Nanobody mutations at a helical surface of an Acinetobacter LprI-domain protein

The nanobody covered a mostly helical surface, where exposed leucines and aromatic rings lay among acidic side chains, with a loop along one edge. This surface belonged to the target, a lysozyme inhibitor LprI N-terminal domain-containing protein from Acinetobacter.

Target sequence, possibly a single domain of the protein: MKKAFVLIGLFISSHCFATYNQDFEKEYLRILDGSTEKLLKEHEFNESYKGQELSEAEWKEAKKIQCDGMKAEFAFYQLVTSRFDEFVAYQKQNNLEMVYDESRYIQEFTNLKKMMSDPENECN

Starting nanobody (VHH): QLQLVESGGGLVQAGGSLRLSCTASGSTFDMGWFRQGPGKEREFVAYIAQSGRSTYYADSVKGRFTISRDNAKNTLYLQMNSLKSEDTAVYYCAAERDMSDREFVWGKGTRVTVSS

Computed backbone of the complex, before any changes:
Amino acid sequence: MKKAFVLIGLFISSHCFATYNQDFEKEYLRILDGSTEKLLKEHEFNESYKGQELSEAEWKEAKKIQCDGMKAEFAFYQLVTSRFDEFVAYQKQNNLEMVYDESRYIQEFTNLKKMMSDPENECN
Amino acid sequence: QLQLVESGGGLVQAGGSLRLSCTASGSTFDMGWFRQGPGKEREFVAYIAQSGRSTYYADSVKGRFTISRDNAKNTLYLQMNSLKSEDTAVYYCAAERDMSDREFVWGKGTRVTVSS
């Protein structure tokens, strides 16, 4: 009886084993896939108007594309910095290498928040 | 340093098929295929999210081309069916290293020629 409880305790004490729940994966994939579409639209827009002056309507479209991209980046950094252990577990399970350590992801999020707080980058 | 090597280009008759491959020297975020035809600007062909779940295609290739990836092999594929003469181009593999950089790493390209 006591030996069985000790074994159960050992399984509990291994909770530092990196895992992620289904809600993290669902939200991560939603953010990732959405950001890919927005980045492609940004690339296409920039190539179409490279070296040209934009009309007022084209400038509004450019601003929206930029804002959608920044919102996607914000959602990504907010998720991965707030749930970093799950992010690491996801990367490992999917044979993906970490690009940064945790402190670097936090720094990049801080830099993004500063950029988004500039009135010139308003996306309200 | 991330490097990309394309293969599988060649000469093919209109209506034929080719499969392109691109091997990365390490893991990548999103990946895609671009092409540059004779006397033309480089244009988007297909793109695939890091997960492999979401794919995006230029209208000119939808229904004929299929992009896929194998993250365990760091390899990107482009299956090209029902090829047309206007598909003649140098095809480039592109990869992102992460979401914040947005800078593409490019391969040197593989030539596809479609004869009529």

Residues are numbered sequentially along each chain, not by an antibody scheme, and the CDRs are the binder's variable loops. All structures and outcomes here were computed, and none was checked by experiment. Each variant was made from, and compared with, the current lead, meaning the best design so far.

1. Mutating F to D at position 104, at the end of CDR3, was predicted to destabilize the complex severely. The phenylalanine had rested against target H43. Aspartate replaced that broad ring with a small charged group, plausibly a poor substitute, but the variant could not be placed reliably on the target, so its contacts were unknown.

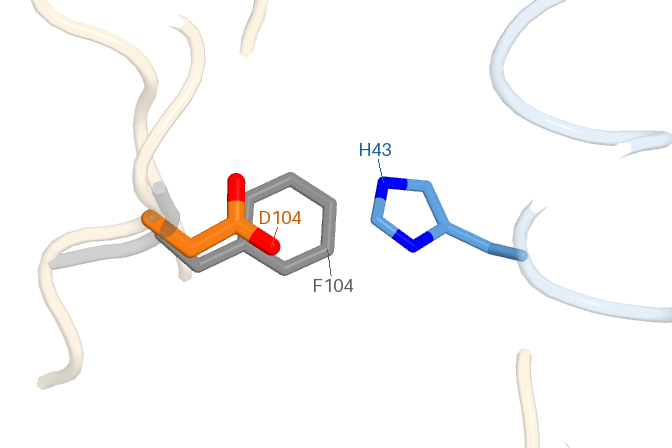
F to D at position 104, overlaid on the earlier pose near target H43, with the old side chain gray, the new one orange and target residues blue. The close-ups each come from a single predicted structure, whose polar contacts are dashed; the description keeps to bonds found in a majority of the models.

2. Changing Y to N at position 47, just before CDR2, was also predicted to be strongly destabilizing. The tyrosine had lain across target T36 and L40. Asparagine may have been too short and polar to cover that patch, although no dependable binding geometry emerged to confirm this.

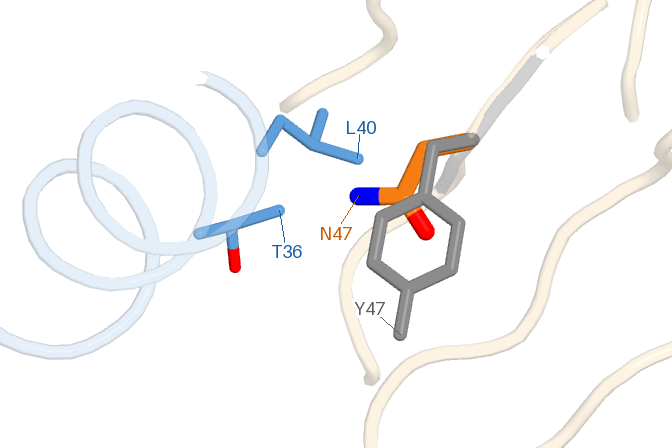
Y to N at position 47, overlaid on the earlier pose beside target T36 and L40.

3. This variant combined R to L at position 53 in CDR2 with S to D at position 100 in CDR3, and was predicted to destabilize the complex greatly. Binder R53 had touched target L29, while binder S100 had hydrogen-bonded to target Y77. An aspartate near target E73 and E108 could have been repelled, but the new arrangement was uncertain and neither mutation was tested alone.

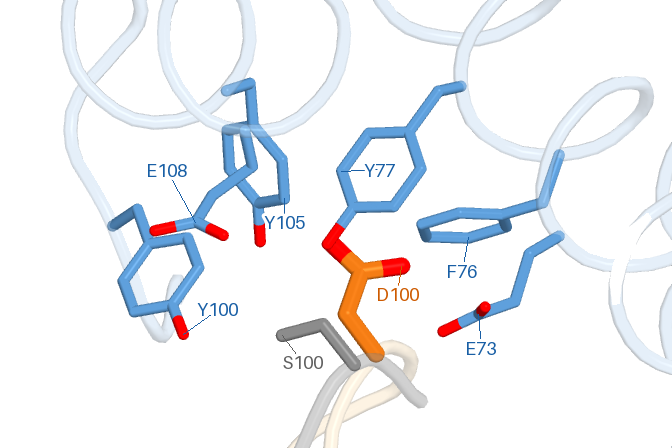
S to D at position 100, overlaid on the earlier pose near target E73, Y77 and E108.

4. Replacing S with R at position 27, in CDR1, was predicted to destabilize the complex. The serine had hydrogen-bonded to the backbone of target E97. Arginine might seem a natural partner for that glutamate, but opposite charges need suitable geometry to pair. With no trustworthy placement of the variant, the cause remained open.

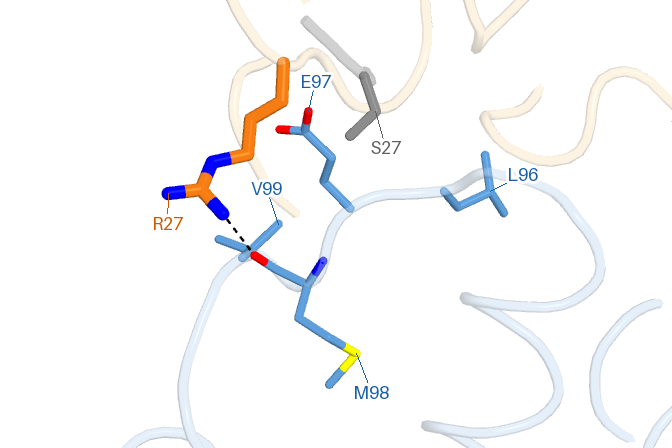
S to R at position 27, beside target L96, E97, M98 and V99.

5. A large destabilization was predicted for F to H at position 29 together with R to K at position 102. Binder F29 in CDR1 had made no consistent target contact, whereas R102 in CDR3 had leaned on target L39 and formed a salt bridge with target E42. Lysine kept the charge but lacked arginine's reach, and histidine might have disturbed CDR1. The variant's unresolved position left both possibilities standing.

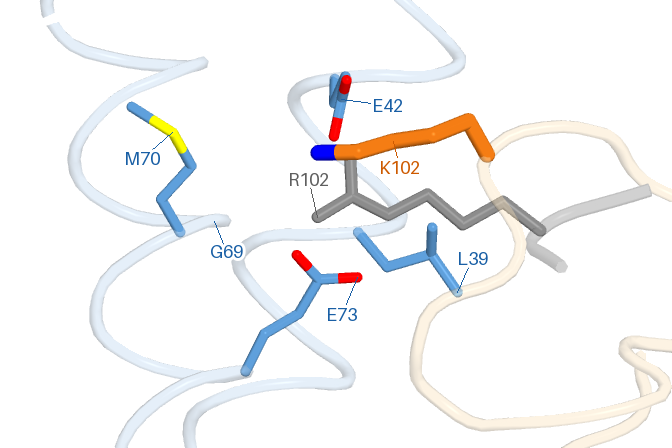
R to K at position 102, near target L39, E42 and E73.

6. The pairing of D to S at position 30 in CDR1 and Q to M at position 50 in CDR2 was predicted to destabilize the complex. The aspartate had hydrogen-bonded to target T36, and the glutamine had met target L96. The shorter serine may have missed that bond, but the new contacts could not be established. The starting design remained the current lead.

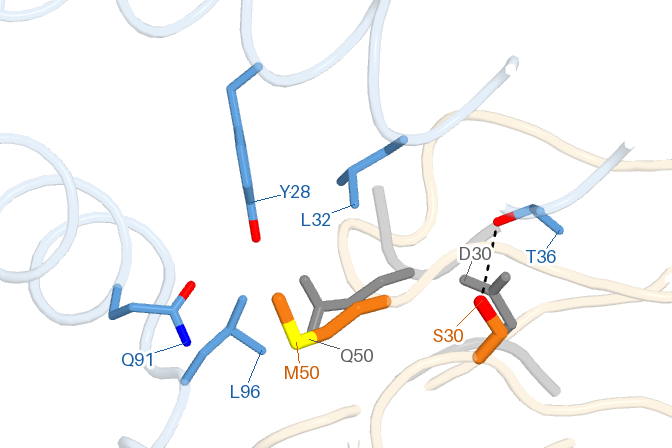
Q to M at position 50 and D to S at position 30, with target L32, T36 and L96.

7. Together, Y to F at position 56, just after CDR2, and E to R at position 96, in CDR3, were predicted to stabilize the complex. Phenylalanine kept the tyrosine's contacts with target T36, E37 and L40, so these did not need the hydroxyl. Arginine settled against target L39, which glutamate had only grazed, and its positive charge probably suited this acidic surface. Both mutations were carried forward.

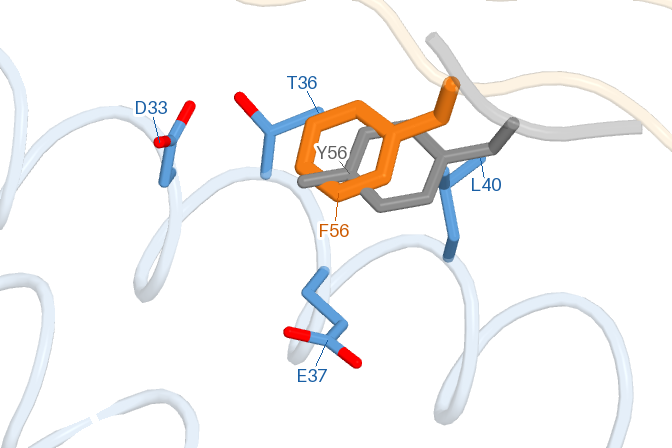
Y to F at position 56, against target D33, T36, E37 and L40.

8. Mutating A to H at position 49, in CDR2, was predicted to stabilize the complex further. Alanine had scarcely reached target T36, whereas histidine packed against target L32, apparently filling unused space. This seemed to outweigh the contacts lost from binder Y47 and F56 to target L40, and from binder N71 to target L96. The variant became the current lead.

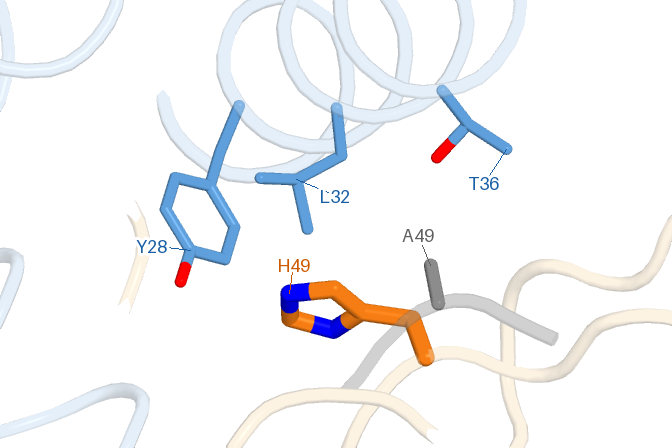
A to H at position 49, near target Y28, L32 and T36.

9. Changing F to V at position 56 was predicted to destabilize the complex. The ring had spanned target D33, T36 and E37, but valine reached only T36. A new hydrogen bond from binder Q50 to target Q91 and contact between binder S51 and target Y90 did not compensate. The ring's breadth probably mattered more than hydrophobicity alone, and F56 stayed.

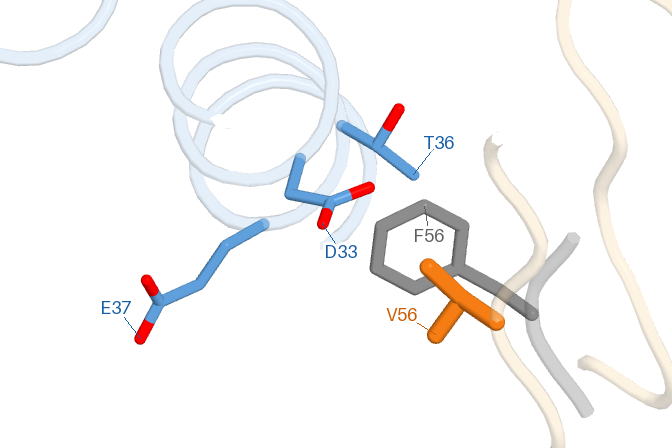
F to V at position 56, beside target D33, T36 and E37.

10. With S to I at position 100, the predicted stability was essentially unchanged. In the current lead, the serine only brushed target E73, Y77 and E108. Isoleucine nestled among target Y77, Y100, R104, Y105 and E108, but binder R96 lost target L39, and binder E41 approached the like-charged target E47. Gains and losses may have cancelled, and serine was kept.

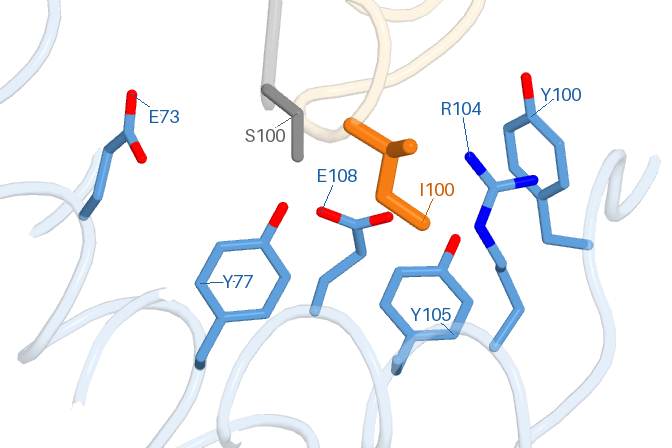
S to I at position 100, among target Y77, Y100, R104, Y105 and E108.

11. Reverting R to E at position 96 was predicted to destabilize the complex. Contact with target L39 became marginal again, and binder R102 lost a salt bridge to target E73, although binder H49 gained contact with target D33. This reversal isolated half of variant 7 and supported a contribution from arginine itself, perhaps through both reach and charge.

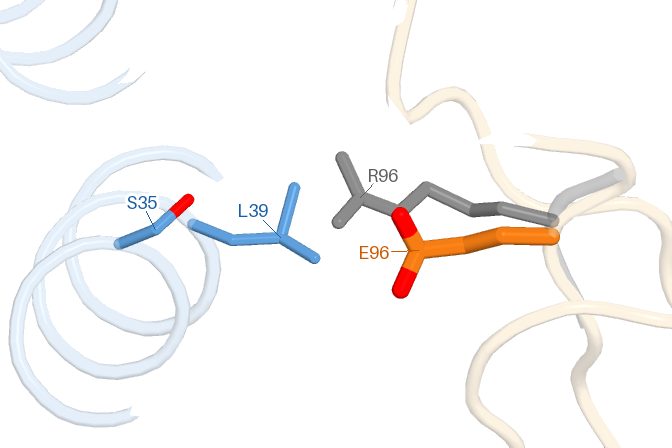
R to E at position 96, near target S35 and L39.

12. Mutating S to W at position 54, in CDR2, was predicted to destabilize the complex sharply. The serine's hydrogen bond to target D33 gave way to tryptophan packing against target L29. Binder R53 also lost its bond to target N94, and the distant binder F104 left target H43, suggesting that the bulky ring had shifted the nanobody. Serine was retained.

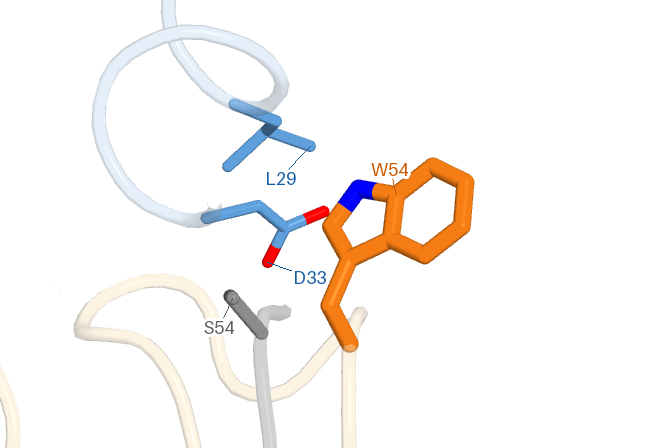
S to W at position 54, beside target L29 and D33.

13. Exchanging R for K at position 53 was predicted to stabilize the complex. Lysine preserved the salt bridge to target E25, the contact with target L29 and the hydrogen bond to target N94. It also packed against E25, while binder H49 gained contact with target D33. The slimmer cation may have fitted more closely, and this variant became the current lead.

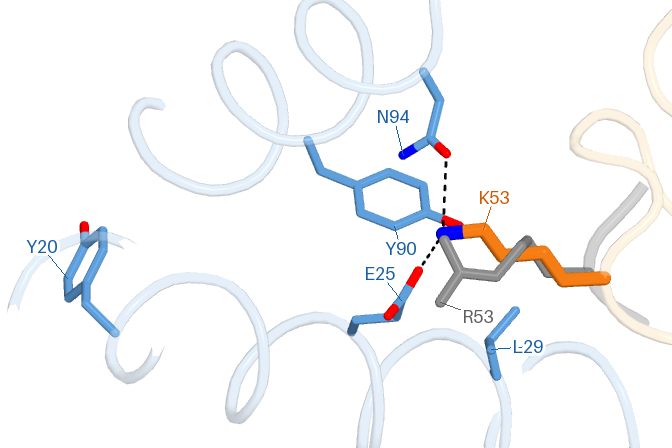
R to K at position 53, with target E25, L29, Y90 and N94.

14. Combining S to M at position 51, in CDR2, with S to Y at position 100 was predicted to be strongly destabilizing. Binder S51 had only skimmed the surface, whereas methionine pressed against target Y28, Y90, N94 and L96. The new tyrosine added packing and still bonded to target Y77, but the backbone hydrogen bond with Y77 and the bond to target E108 disappeared, as did that between binder K53 and target N94. Added bulk may have cost well-placed polar contacts, though the mutations' separate roles were unknown.

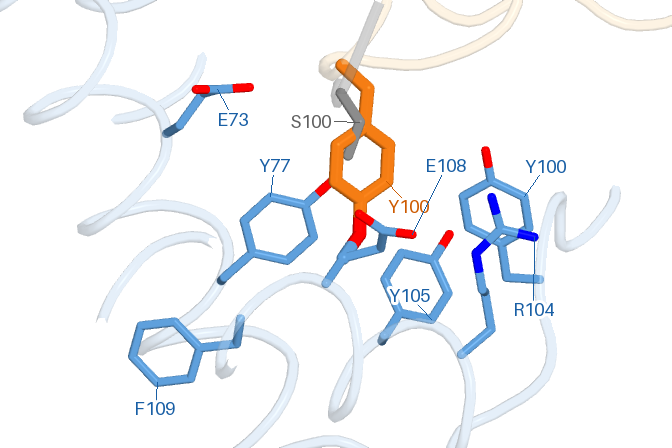
S to Y at binder position 100, near target Y77, Y100 and E108.

15. The variant carrying Q to A at position 50 and F to V at position 104 was predicted to destabilize the complex greatly. Alanine still touched target L96, and valine kept target L39 but lost H43. Binder K53 lost its bond to target N94, and binder E41 neared the like-charged target E47, with new contacts elsewhere failing to compensate. As in variant 1, removing the ring was a plausible cause, although the alanine could have contributed.

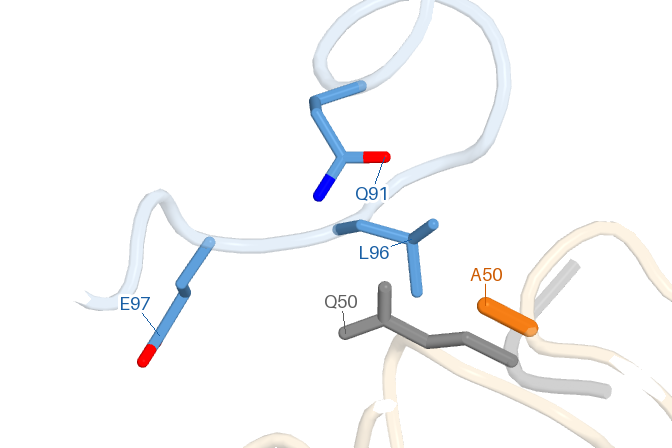
Q to A at position 50, beside target Q91, L96 and E97.

16. Severe destabilization was also predicted for Y to S at position 47 with S to G at position 54. Serine barely reached target T36, where tyrosine had packed, and glycine had no hydroxyl to offer target D33. Hydrogen bonds from binder H49 to target T36 and binder K53 to target N94 vanished too. Despite gains elsewhere, the fit around CDR2 appeared to suffer, and the current lead stood.

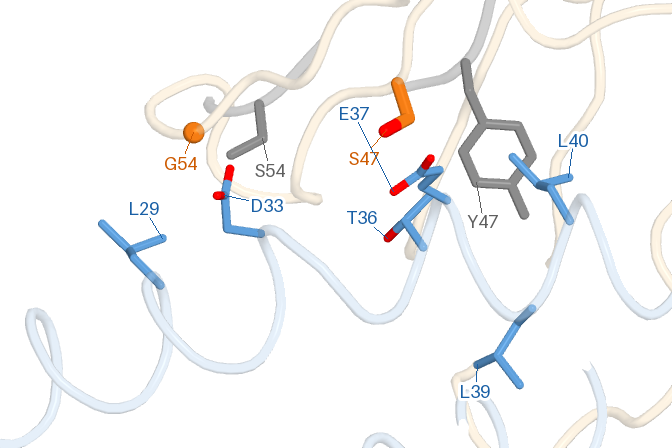
Y to S at position 47 and S to G at position 54, with target D33, T36 and L40.

17. Mutating S to Y at position 27 along with D to G at position 98, in CDR3, was predicted to stabilize the complex. Tyrosine traded a hydrogen bond to target E97 for packing against target E97 and V99. Glycine gave up the aspartate's packing and hydrogen bond with target Y100. Better coverage of the target loop, less negative charge or a freer CDR3 backbone could each have helped. Both mutations entered the current lead.

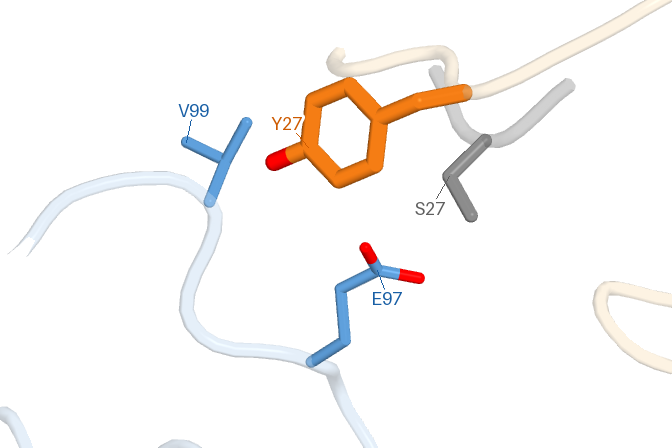
S to Y at position 27, against target E97 and V99.

18. Together, K to H at position 53 and R to Y at position 102 were predicted to destabilize the complex. Histidine hydrogen-bonded to target E25 and N94, and tyrosine to target E73, but the salt bridges to target E25 and E42 were gone. Binder M99 also lost target Y77, and binder S100 its bond to target E108. Largely neutral side chains seemed poor replacements for the cations, and neither was adopted.

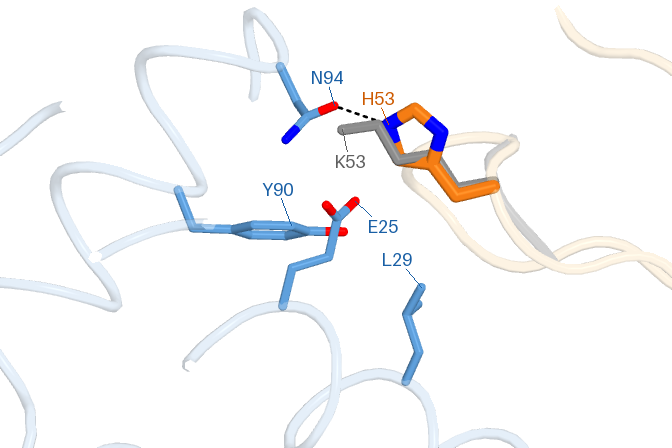
K to H at position 53, near target E25, L29, Y90 and N94.

19. Changing Y to L at position 27 left the predicted stability about the same. Leucine covered target E97 and V99 as tyrosine had, suggesting that an aromatic ring was not essential. Binder F29 and Q50 gained contacts, while binder S51 lost a hydrogen bond to target Y90. Tyrosine was kept.

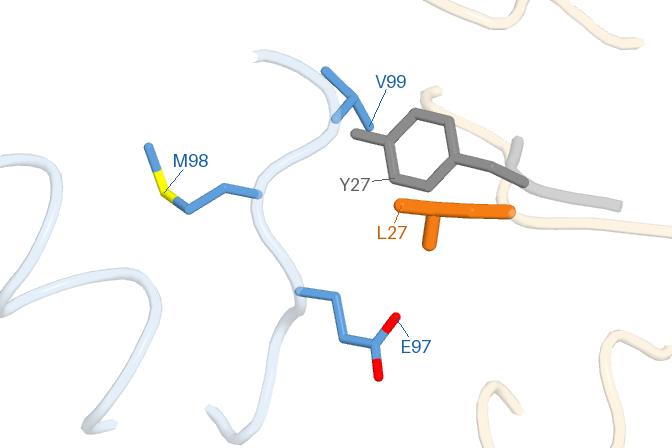
Y to L at position 27, beside target E97, M98 and V99.

The best design overall was variant 17, predicted to form a far more stable complex than the starting nanobody, with a confidently modelled interface. It differed from the start in carrying Y27, H49, K53, F56, R96 and G98.

Final nanobody: QLQLVESGGGLVQAGGSLRLSCTASGYTFDMGWFRQGPGKEREFVAYIHQSGKSTFYADSVKGRFTISRDNAKNTLYLQMNSLKSEDTAVYYCAARRGMSDREFVWGKGTRVTVSS

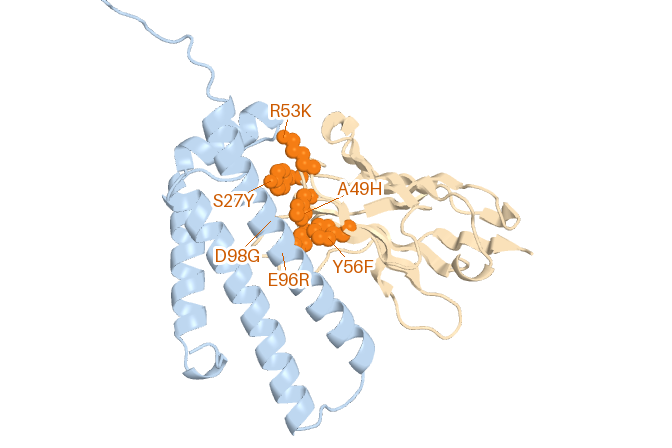
The whole final complex, with the target pale blue, the binder pale orange and side chains that differ from the start as orange spheres.

The predictions favored a binder that covered the target helix running from E25 to H43 and met its acids with positive charge. That meant rings at binder positions 47 and 56 over target T36, histidine at 49 against target L32, and phenylalanine at 104 against target L39 and H43. Among the cations, lysine at 53 paired with target E25, arginine at 102 paired with target E42, and arginine at 96 lay on target L39.

Around these, the predictions favored a small hydrogen-bonding serine at 54 for target D33, and tyrosine or leucine at 27 for target E97 and V99, both tested only alongside glycine at 98. Binder M99, never mutated, covered target F76 and Y77, while position 100 accepted serine or isoleucine. They argued against acids at 96 or 104, arginine at 27, tryptophan at 54, and shrinking the rings at 47, 56 or 104. Extra bulk was a poor bargain when it displaced the hydrogen bonds around CDR2.